# Engineering an antibody Fv against Cas2

The target is the bacterial CRISPR-associated endonuclease Cas2.

Target sequence: MLVLITYDVQTSSMGGTKRLRKVAKACQNYGQRVQNSVFECIVDSTQLTSLKLELTSLIDEEKDSLRIYRLGNNYKTKVEHIGAKPSIDLEDPLIF

Starting Fv, numbered sequentially along each chain: VH: QITLKESGPTLVKPTQTLTLTCTVSGFSLTDDNVHWIRQPPGKALEWLGVIYHNGFKRYNAAFMSRLTITKDNSKNQVVLTMNNMDPVDTATYYCAREEHNLFVLDYWGQGTLVTVSS VL: DIQMTQSPSSLSASVGDRVTITCKASQDIYDDLAWYQQKPGKAPKLLIYDASNRFTGVPDRFSGSGYGTDFTFTISSLQPEDIATYFCQQDFVPPYTFGQGTKLEIK

Co-folded model of the target and the binder:
């Protein structure tokens, strides 16, 4: 399934840029960074549970917020990209 | 006052399992993370793994097949278990605190030397 | 894994000298670098975090700088109590690797 992960962090706050880098790295194990603080990941239910636990270990829950949107398996019709840096279709077998 | 103290056997035979306990004081294991690091005699520090405040664990892949880190928040204890010890695993073992997901090791235990020999 | 290469491996200097130690990462680690001091038979102590920030209680003579792959640790005026081995560590991605260390001795 595709999940959209958005991470609200004030990068000017103490440690904010560092936390964003670590969140981005964790998400990149399952997908890609489509905006500065927005990630698209392809995961099953076990992987999603593990990813949530990892992201929770990385963020500052008093200063940051994390949103996870489950878009399901038929997601290609639910995502529209306008402008530069198009996202790569994570299910396309020709992408390297 | 923040303290960490490693305890356990100082001599282990090859193939045996090492169990070390890190007892912490001055902070809560539900707020902060604890790392394990070792230093073979005269060599560089080696990062072994971490247990996070929320129970998430991460291990160095080089040790992952034989390494387990667990904790008991109510007892202020973090436990390192390493299976199938070998003489090359002779080292001083440290536990260290990471405060508030700052990703730096600000307080270390004094360390315990573990010798692996027959 | 990210390799951390320190230089020099050992250094001999006089009290009052300016001492410089370098640490090079095998890939970009931004400013995710810490410096530790380890005296013989003792645990490491944190001196510098995020490349340039002194930890609480660390004397002003200790400083750090750098970003990306090349980092510098400086003791502005060496004191007798500064005899130790100094290590860098990257904290960008696990495994959180250490440099090989720089042994500092007094002439």

Every structure and every effect on binding described here comes from computation rather than experiment.

## CDR-H2 and the neighboring loops

The first candidate combines VH Asn54→Asp with VL Asp91→Ser and ranks lower than the starting design. Originally, VH Asn54 hydrogen-bonds to the backbone of target Leu53, and VL Asp91 forms a salt bridge with target Lys18. The candidate cannot be placed reliably on Cas2, so the fate of these contacts is unknown. The starting Fv remains the working design.

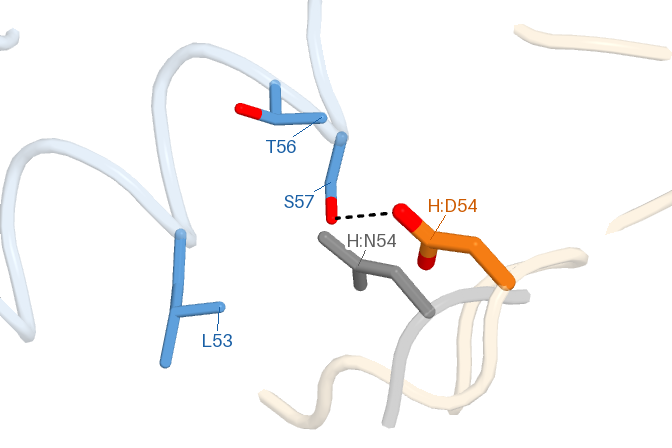
VH Asn54→Asp is shown near target Leu53, Thr56 and Ser57, with the old side chain gray, the new one orange and the target residues blue. Here and below, any dashes link polar atoms that lie close in one sampled model; the text follows the consensus of the predictions, so the two can differ.

With VH Phe56→Trp and VL Phe92→Trp, the prediction is essentially unchanged. VH Trp56 still lies against target Leu53 and Glu54 but leaves Ser57, while VL Trp92 extends its packing from target Arg21 to Lys22 and Lys25. Larger rings appear to fit without any net benefit, and neither is kept.

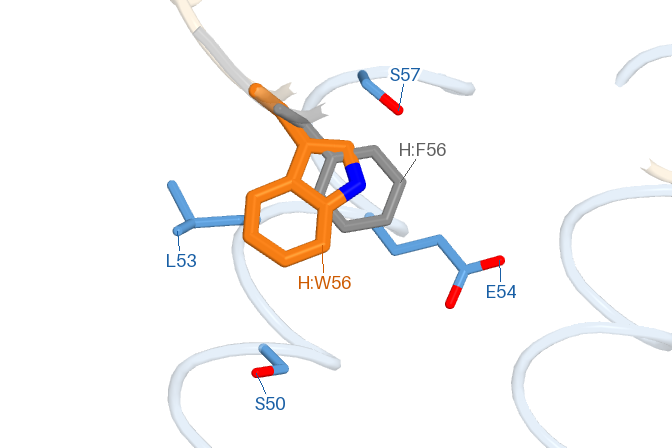
VH Phe56→Trp appears beside target Ser50, Leu53, Glu54 and Ser57.

A candidate carrying VH Tyr52→Ser, VH Phe103→Glu and VL Val93→Trp comes out far behind in the prediction. All three original residues make packing contacts: VH Tyr52 with target Ser57, VH Phe103 with target Lys18, Lys22 and Leu58, and VL Val93 with target Lys25. No dependable complex emerges, but removing two aromatic rings plausibly costs too much contact surface.

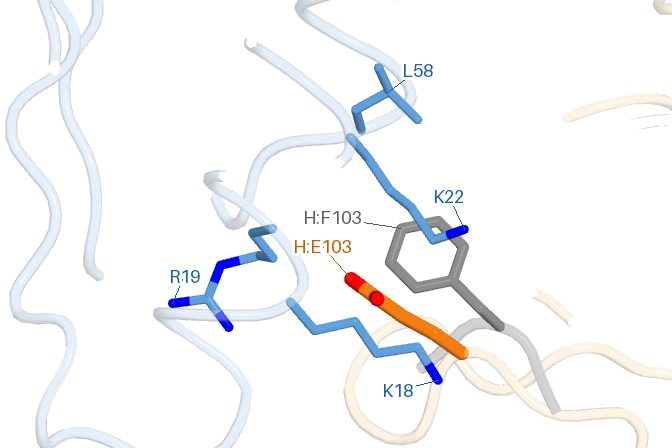
VH Phe103→Glu is overlaid on the working design's pose among target Lys18, Arg19, Lys22 and Leu58.

Pairing VH Asn54→His with VH Phe56→Leu gives what is expected to be a weaker binder. The hydrogen bond from VH position 54 moves from the backbone of target Leu53 to that of Thr56. VH Leu56 touches target Leu53 and Thr56, giving up Glu54 and Ser57. The loop seems to sit less well on this helix, and a new contact between VL Phe92 and target Lys25 does not compensate.

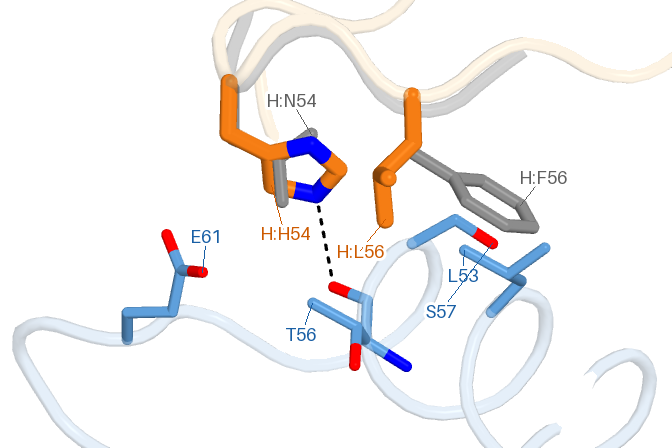
VH Asn54→His and Phe56→Leu are shown near target Leu53, Thr56 and Ser57, with the old binder overlaid on the new pose.

## CDR-L3 and the basic helix

The replacements VL Phe92→Glu and VL Val93→Asp together rank higher. The old hydrophobic side chains only rest against target Arg21 and Lys25. Now VL Glu92 forms salt bridges with both, retaining its backbone hydrogen bond to target Lys22, and VL Asp93 also pairs with Lys25. Charge complementarity with this basic helix is the likely explanation, although the two contributions cannot be separated. Both replacements enter the working design.

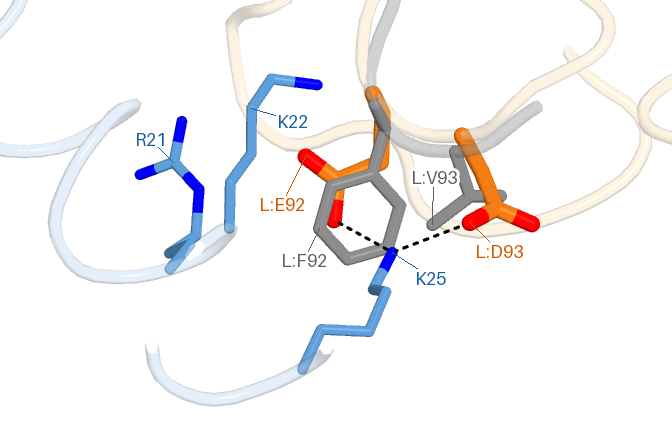
VL Phe92→Glu and Val93→Asp are drawn with target Arg21, Lys22 and Lys25.

Next come VH Phe56→Tyr, VH His100→Gln and VL Asp91→Tyr, which fall behind in the prediction. VH Tyr56 preserves the contacts of phenylalanine, and VH Gln100 loses only a glancing approach to target Ile59 and Asp60. VL Tyr91 keeps the backbone hydrogen bond to target Lys22 but cannot form the salt bridge to Lys18, and VH Leu102 leaves target Met14. A bulky neutral ring at VL position 91 is a reasonable suspect.

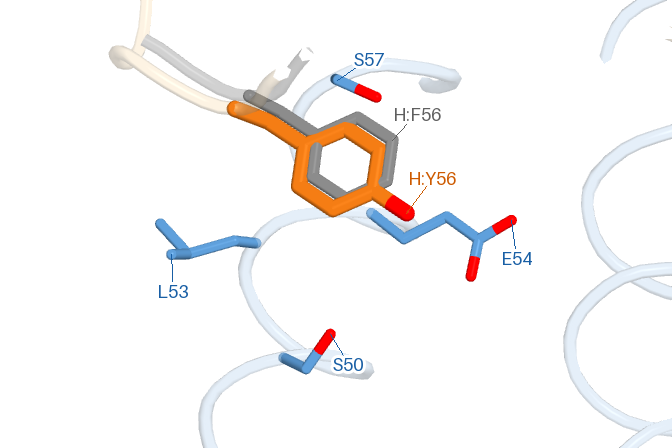
VH Phe56→Tyr is shown alongside target Ser50, Leu53, Glu54 and Ser57.

When VH His100→Gln and VL Asp91→Tyr are instead joined by VL Asp93→Gly, the candidate also ranks lower. CDR-L3 loses three salt bridges: position 91 to target Lys18, 92 to target Arg21, and 93 to target Lys25. VL Asp31 and Asp32 pick up bridges to target Lys18 and Lys22, respectively, but these apparently cannot substitute. The working design keeps its acidic loop.

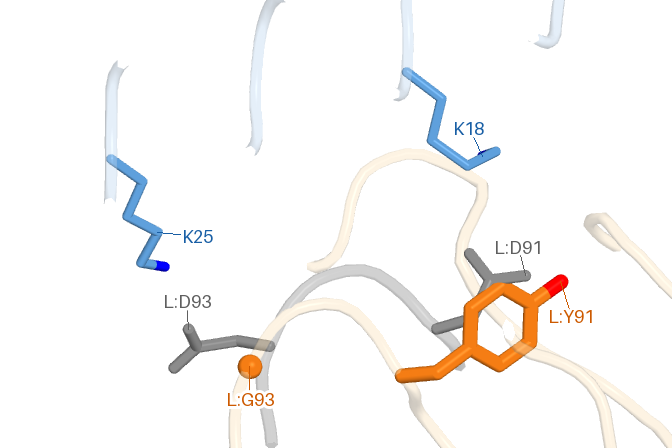
VL Asp91→Tyr and Asp93→Gly appear with target Lys18 and Lys25.

## CDR-H3 and its surroundings

Combining VH Phe56→Asn, VH Asn101→Trp and VH Phe103→Glu is expected to make a much weaker binder. In the working design, VH Phe103 lies among target Lys18, Arg19, Lys22 and Leu58, and VH Asn101 hydrogen-bonds to the backbone of target Ile59. The candidate's placement is too uncertain to interpret. Glutamate might seem suited to such basic neighbors, but this site probably presents their hydrocarbon stems, which favor a nonpolar ring.

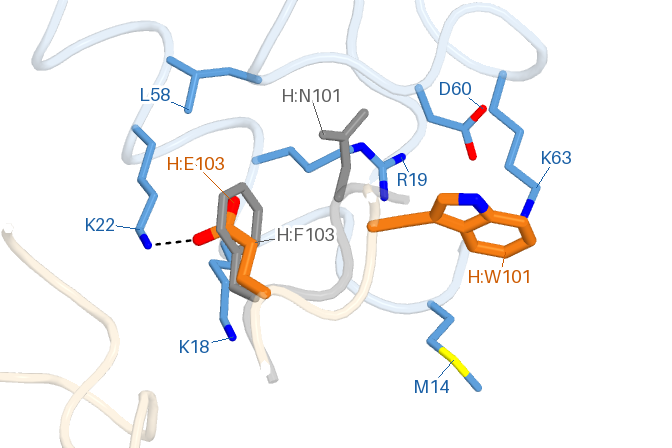
VH Asn101→Trp and Phe103→Glu are drawn with target residues including Lys18, Arg19, Lys22, Leu58 and Asp60.

VH Lys57→Ile with VH Asn101→Gly ranks about level with the working design. Neither residue at VH position 57 makes a lasting contact. VH Gly101 gives up the hydrogen bond to the backbone of target Ile59, but VH His100 takes it over and also meets target Ser57. This exchange may explain the even result, and the pair is not carried forward.

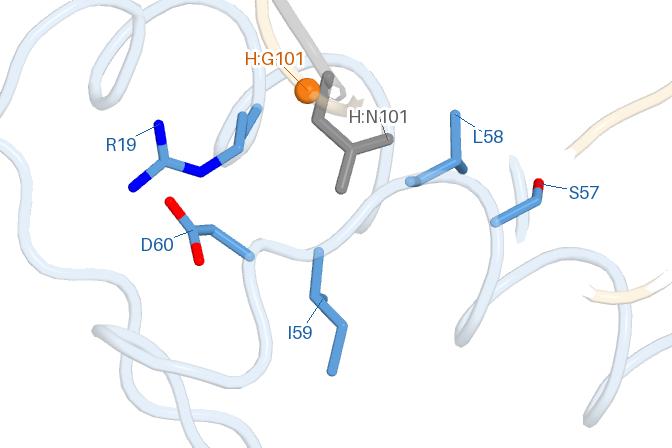
VH Asn101→Gly is shown near target Arg19 and Ser57 through Asp60.

A candidate with VH Asn54→Glu, VH Phe103→Trp and VL Asp32→Trp ranks far lower. These positions normally supply a hydrogen bond to target Leu53, packing between the two target helices, and a salt bridge to target Arg21, respectively. Two tryptophans may crowd the region around target Lys18, but without a trustworthy model of the complex this remains conjecture.

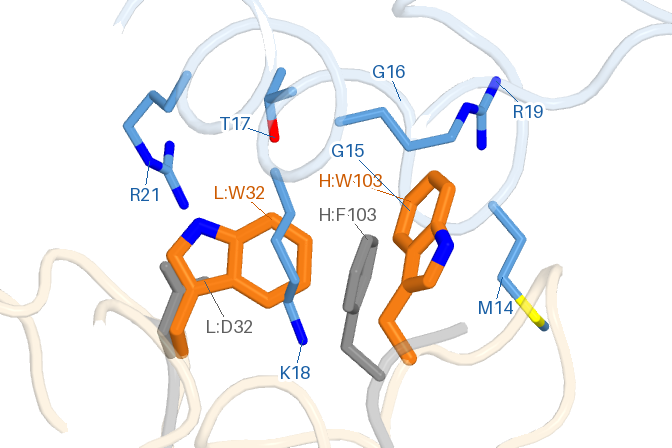
VH Phe103→Trp and VL Asp32→Trp are overlaid on the working design's pose near target Met14, Lys18, Arg19 and Arg21.

## Contacts along both target helices

Making VH Arg58→Asn and VL Asp91→Ser leaves the prediction about where it was. Two salt bridges disappear, from VH Arg58 to target Glu54 and from VL Asp91 to target Lys18, while VL Ser91 retains the backbone hydrogen bond to target Lys22. New packing of VH Asn101 on target Arg19 and VL Asp93 on target Lys25 may offset the loss. Neither bridge appears indispensable, though the working design stays unchanged.

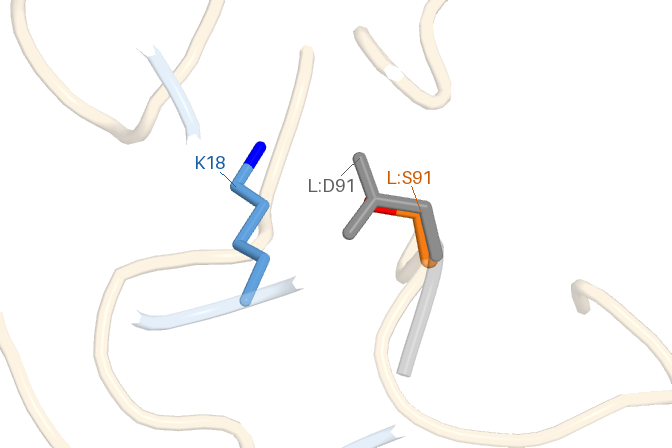
VL Asp91→Ser is drawn beside target Lys18.

The pair VH Tyr52→Leu and VL Glu92→Asp comes out behind in the prediction. The shorter VL Asp92 reaches target Lys25 but no longer bridges to Arg21. VH Leu52 only grazes target Ser57, VH Asn54 and Phe56 lose their packing there, and VH Asn101 loses its bond to target Ile59. These wider losses suggest that the tyrosine helps seat VH against the helix.

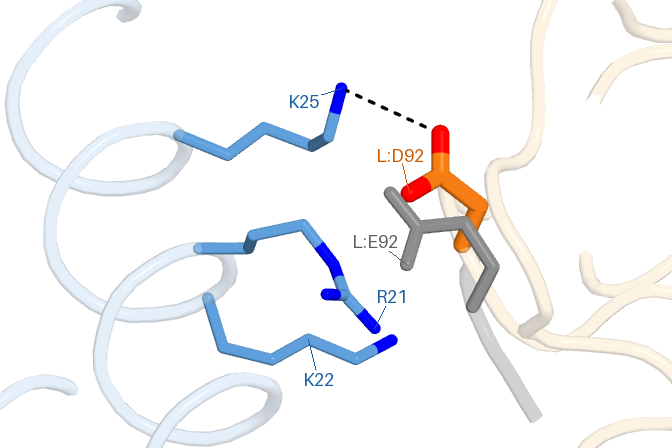
VL Glu92→Asp appears with target Arg21, Lys22 and Lys25.

With VH Tyr52→Asp, VH Arg58→Lys and VH Phe103→Tyr, the Fv is expected to be a weaker binder. VH Lys58 preserves the salt bridge to target Glu54. VH Asp52 and Asn54 now hydrogen-bond to target Ser57, but the packing around that serine and the bond to target Leu53 are lost. VH Tyr103 touches target Lys18 and Lys22 while missing Arg19 and Leu58. The new polar contacts seem a poor exchange for close packing.

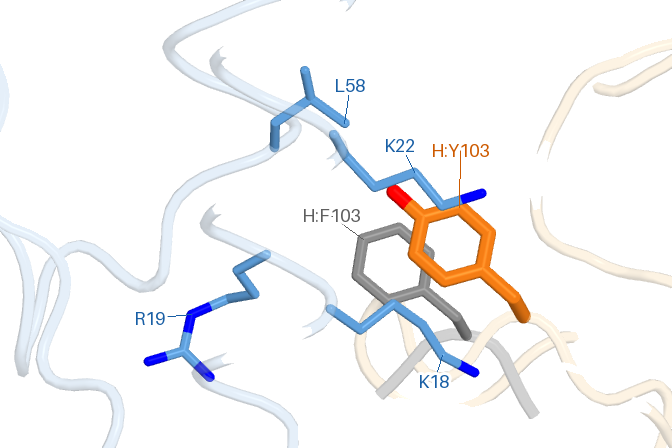
VH Phe103→Tyr is shown among target Lys18, Arg19, Lys22 and Leu58.

## CDR-H3 and the acidic target loop

Three adjacent replacements, VH Glu99→Lys, His100→Gln and Asn101→Gly, come out ahead in the prediction. Where histidine only brushes the target, VH Gln100 packs against target Asp60 and Glu61 and hydrogen-bonds to the Glu61 backbone. VH His53 gains a hydrogen bond to target Glu61, as does the VH Leu102 backbone to target Lys18. The bond from VH position 101 to target Ile59 is lost, along with the bridge from VL Glu92 to target Arg21.

Glycine may let the loop settle differently, and VH Lys99, despite making no persistent contact, may suit the acidic target loop at a distance. Gln100 and Gly101 have each appeared in candidates that brought no gain, so the credit belongs to the combination. All three join the working design.

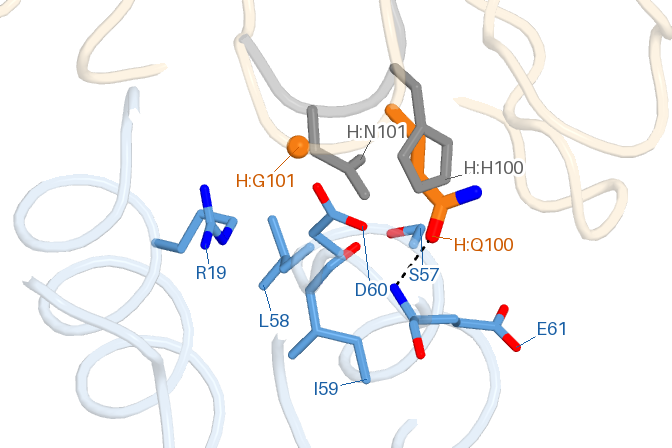
VH His100→Gln and Asn101→Gly are drawn with target Arg19 and Ser57 through Glu61.

## The loops flanking CDR-H3

The candidate bearing VL Asp32→Asn and VL Asp93→Lys ranks lower. VL Asn32 still rests on target Lys18, but a hydrogen bond replaces the salt bridge to Arg21. VL Lys93 loses the bridge to target Lys25 and scarcely reaches Lys22. Although VL Glu92 regains target Arg21, removing two negative charges and adding a positive one probably suits the basic helix poorly.

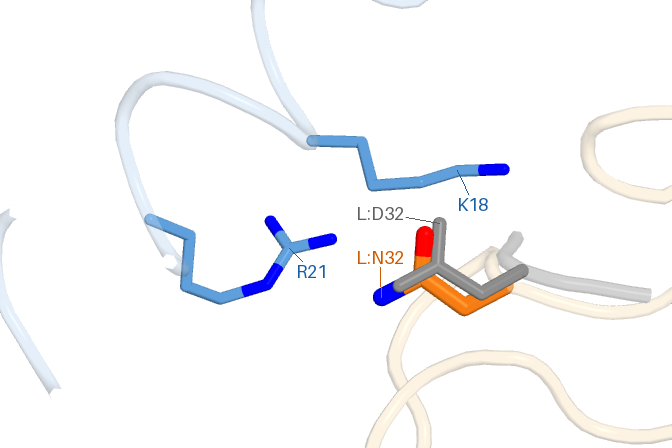
VL Asp32→Asn appears beside target Lys18 and Arg21.

Together, VH Asn33→Ala, VH Phe56→Tyr and VL Pro94→Leu are expected to give a stronger binder. VH Tyr56 covers target Leu53, Glu54 and Ser57 as phenylalanine does, and the other two positions make no stable contact before or after. Elsewhere, VH Phe103 gains packing on target Arg19 and VL Asp32 a bridge to target Lys18. Against this, VH Arg58 loses its bridge to target Glu54, VH Asn54 its packing on target Ser57, and VH Leu102 its bond to target Lys18. These mixed changes do not clearly explain the gain. All three replacements are kept.

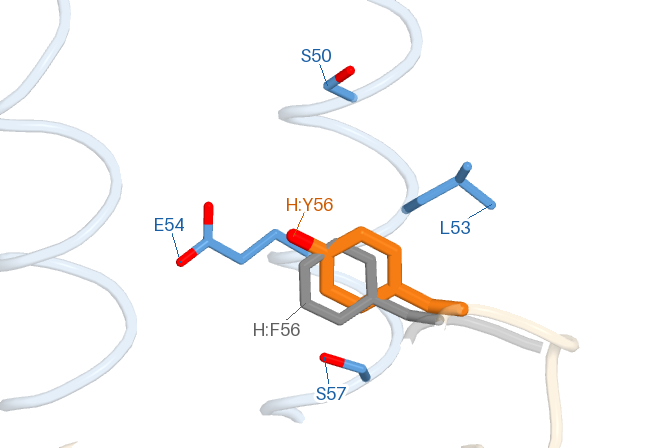
VH Phe56→Tyr is drawn next to target Ser50, Leu53, Glu54 and Ser57.

## The whole interface

The best design carries VH Ala33, Tyr56, Lys99, Gln100 and Gly101, together with VL Glu92, Asp93 and Leu94. It ranks far higher than the starting Fv, and its interface is predicted with confidence.

Final sequence: VH: QITLKESGPTLVKPTQTLTLTCTVSGFSLTDDAVHWIRQPPGKALEWLGVIYHNGYKRYNAAFMSRLTITKDNSKNQVVLTMNNMDPVDTATYYCAREKQGLFVLDYWGQGTLVTVSS VL: DIQMTQSPSSLSASVGDRVTITCKASQDIYDDLAWYQQKPGKAPKLLIYDASNRFTGVPDRFSGSGYGTDFTFTISSLQPEDIATYFCQQDEDLPYTFGQGTKLEIK

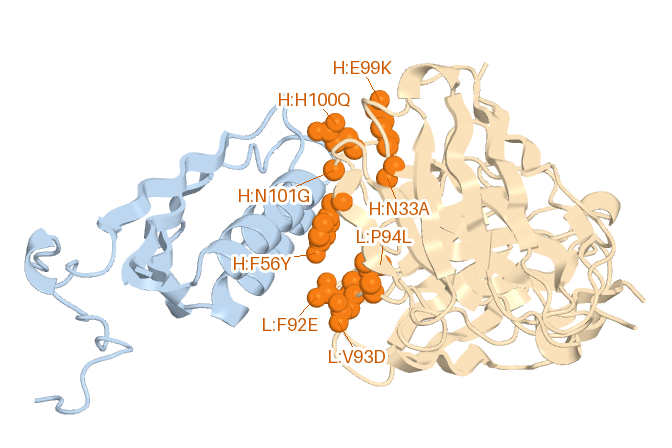
The final complex shows Cas2 in pale blue and the Fv in pale orange, with side chains that differ from the start as orange spheres.

The predictions favor an acidic VL surface facing target Lys18, Arg21 and Lys25. VL Asp31, Asp32, Asp50, Asp91, Glu92 and Asp93 all form salt bridges there, while the backbone at VL positions 91 and 92 hydrogen-bonds to target Lys22. Candidates that remove the acid at VL position 32 or 93 rank lower. VL position 91 tolerates serine in one combination, whereas both candidates with tyrosine fall behind.

On VH, the predictions favor aromatic packing supported by neutral hydrogen bonds. Phe103 spans the two target helices, Tyr52 rests on target Ser57, and an aromatic ring at position 56 covers target Leu53 and Glu54. VH Asn54 bonds to the backbone of target Leu53, and VH Gln100, flanked by lysine and glycine, to that of target Glu61. The salt bridge from VH Arg58 appears dispensable.

Every candidate that replaces VH Tyr52, Asn54 or Phe103 ranks lower, although none tests these positions alone. The predictions therefore favor preserving those three residues, and avoiding bulky rings at VL positions 32 and 91 or a positive charge facing the basic helix.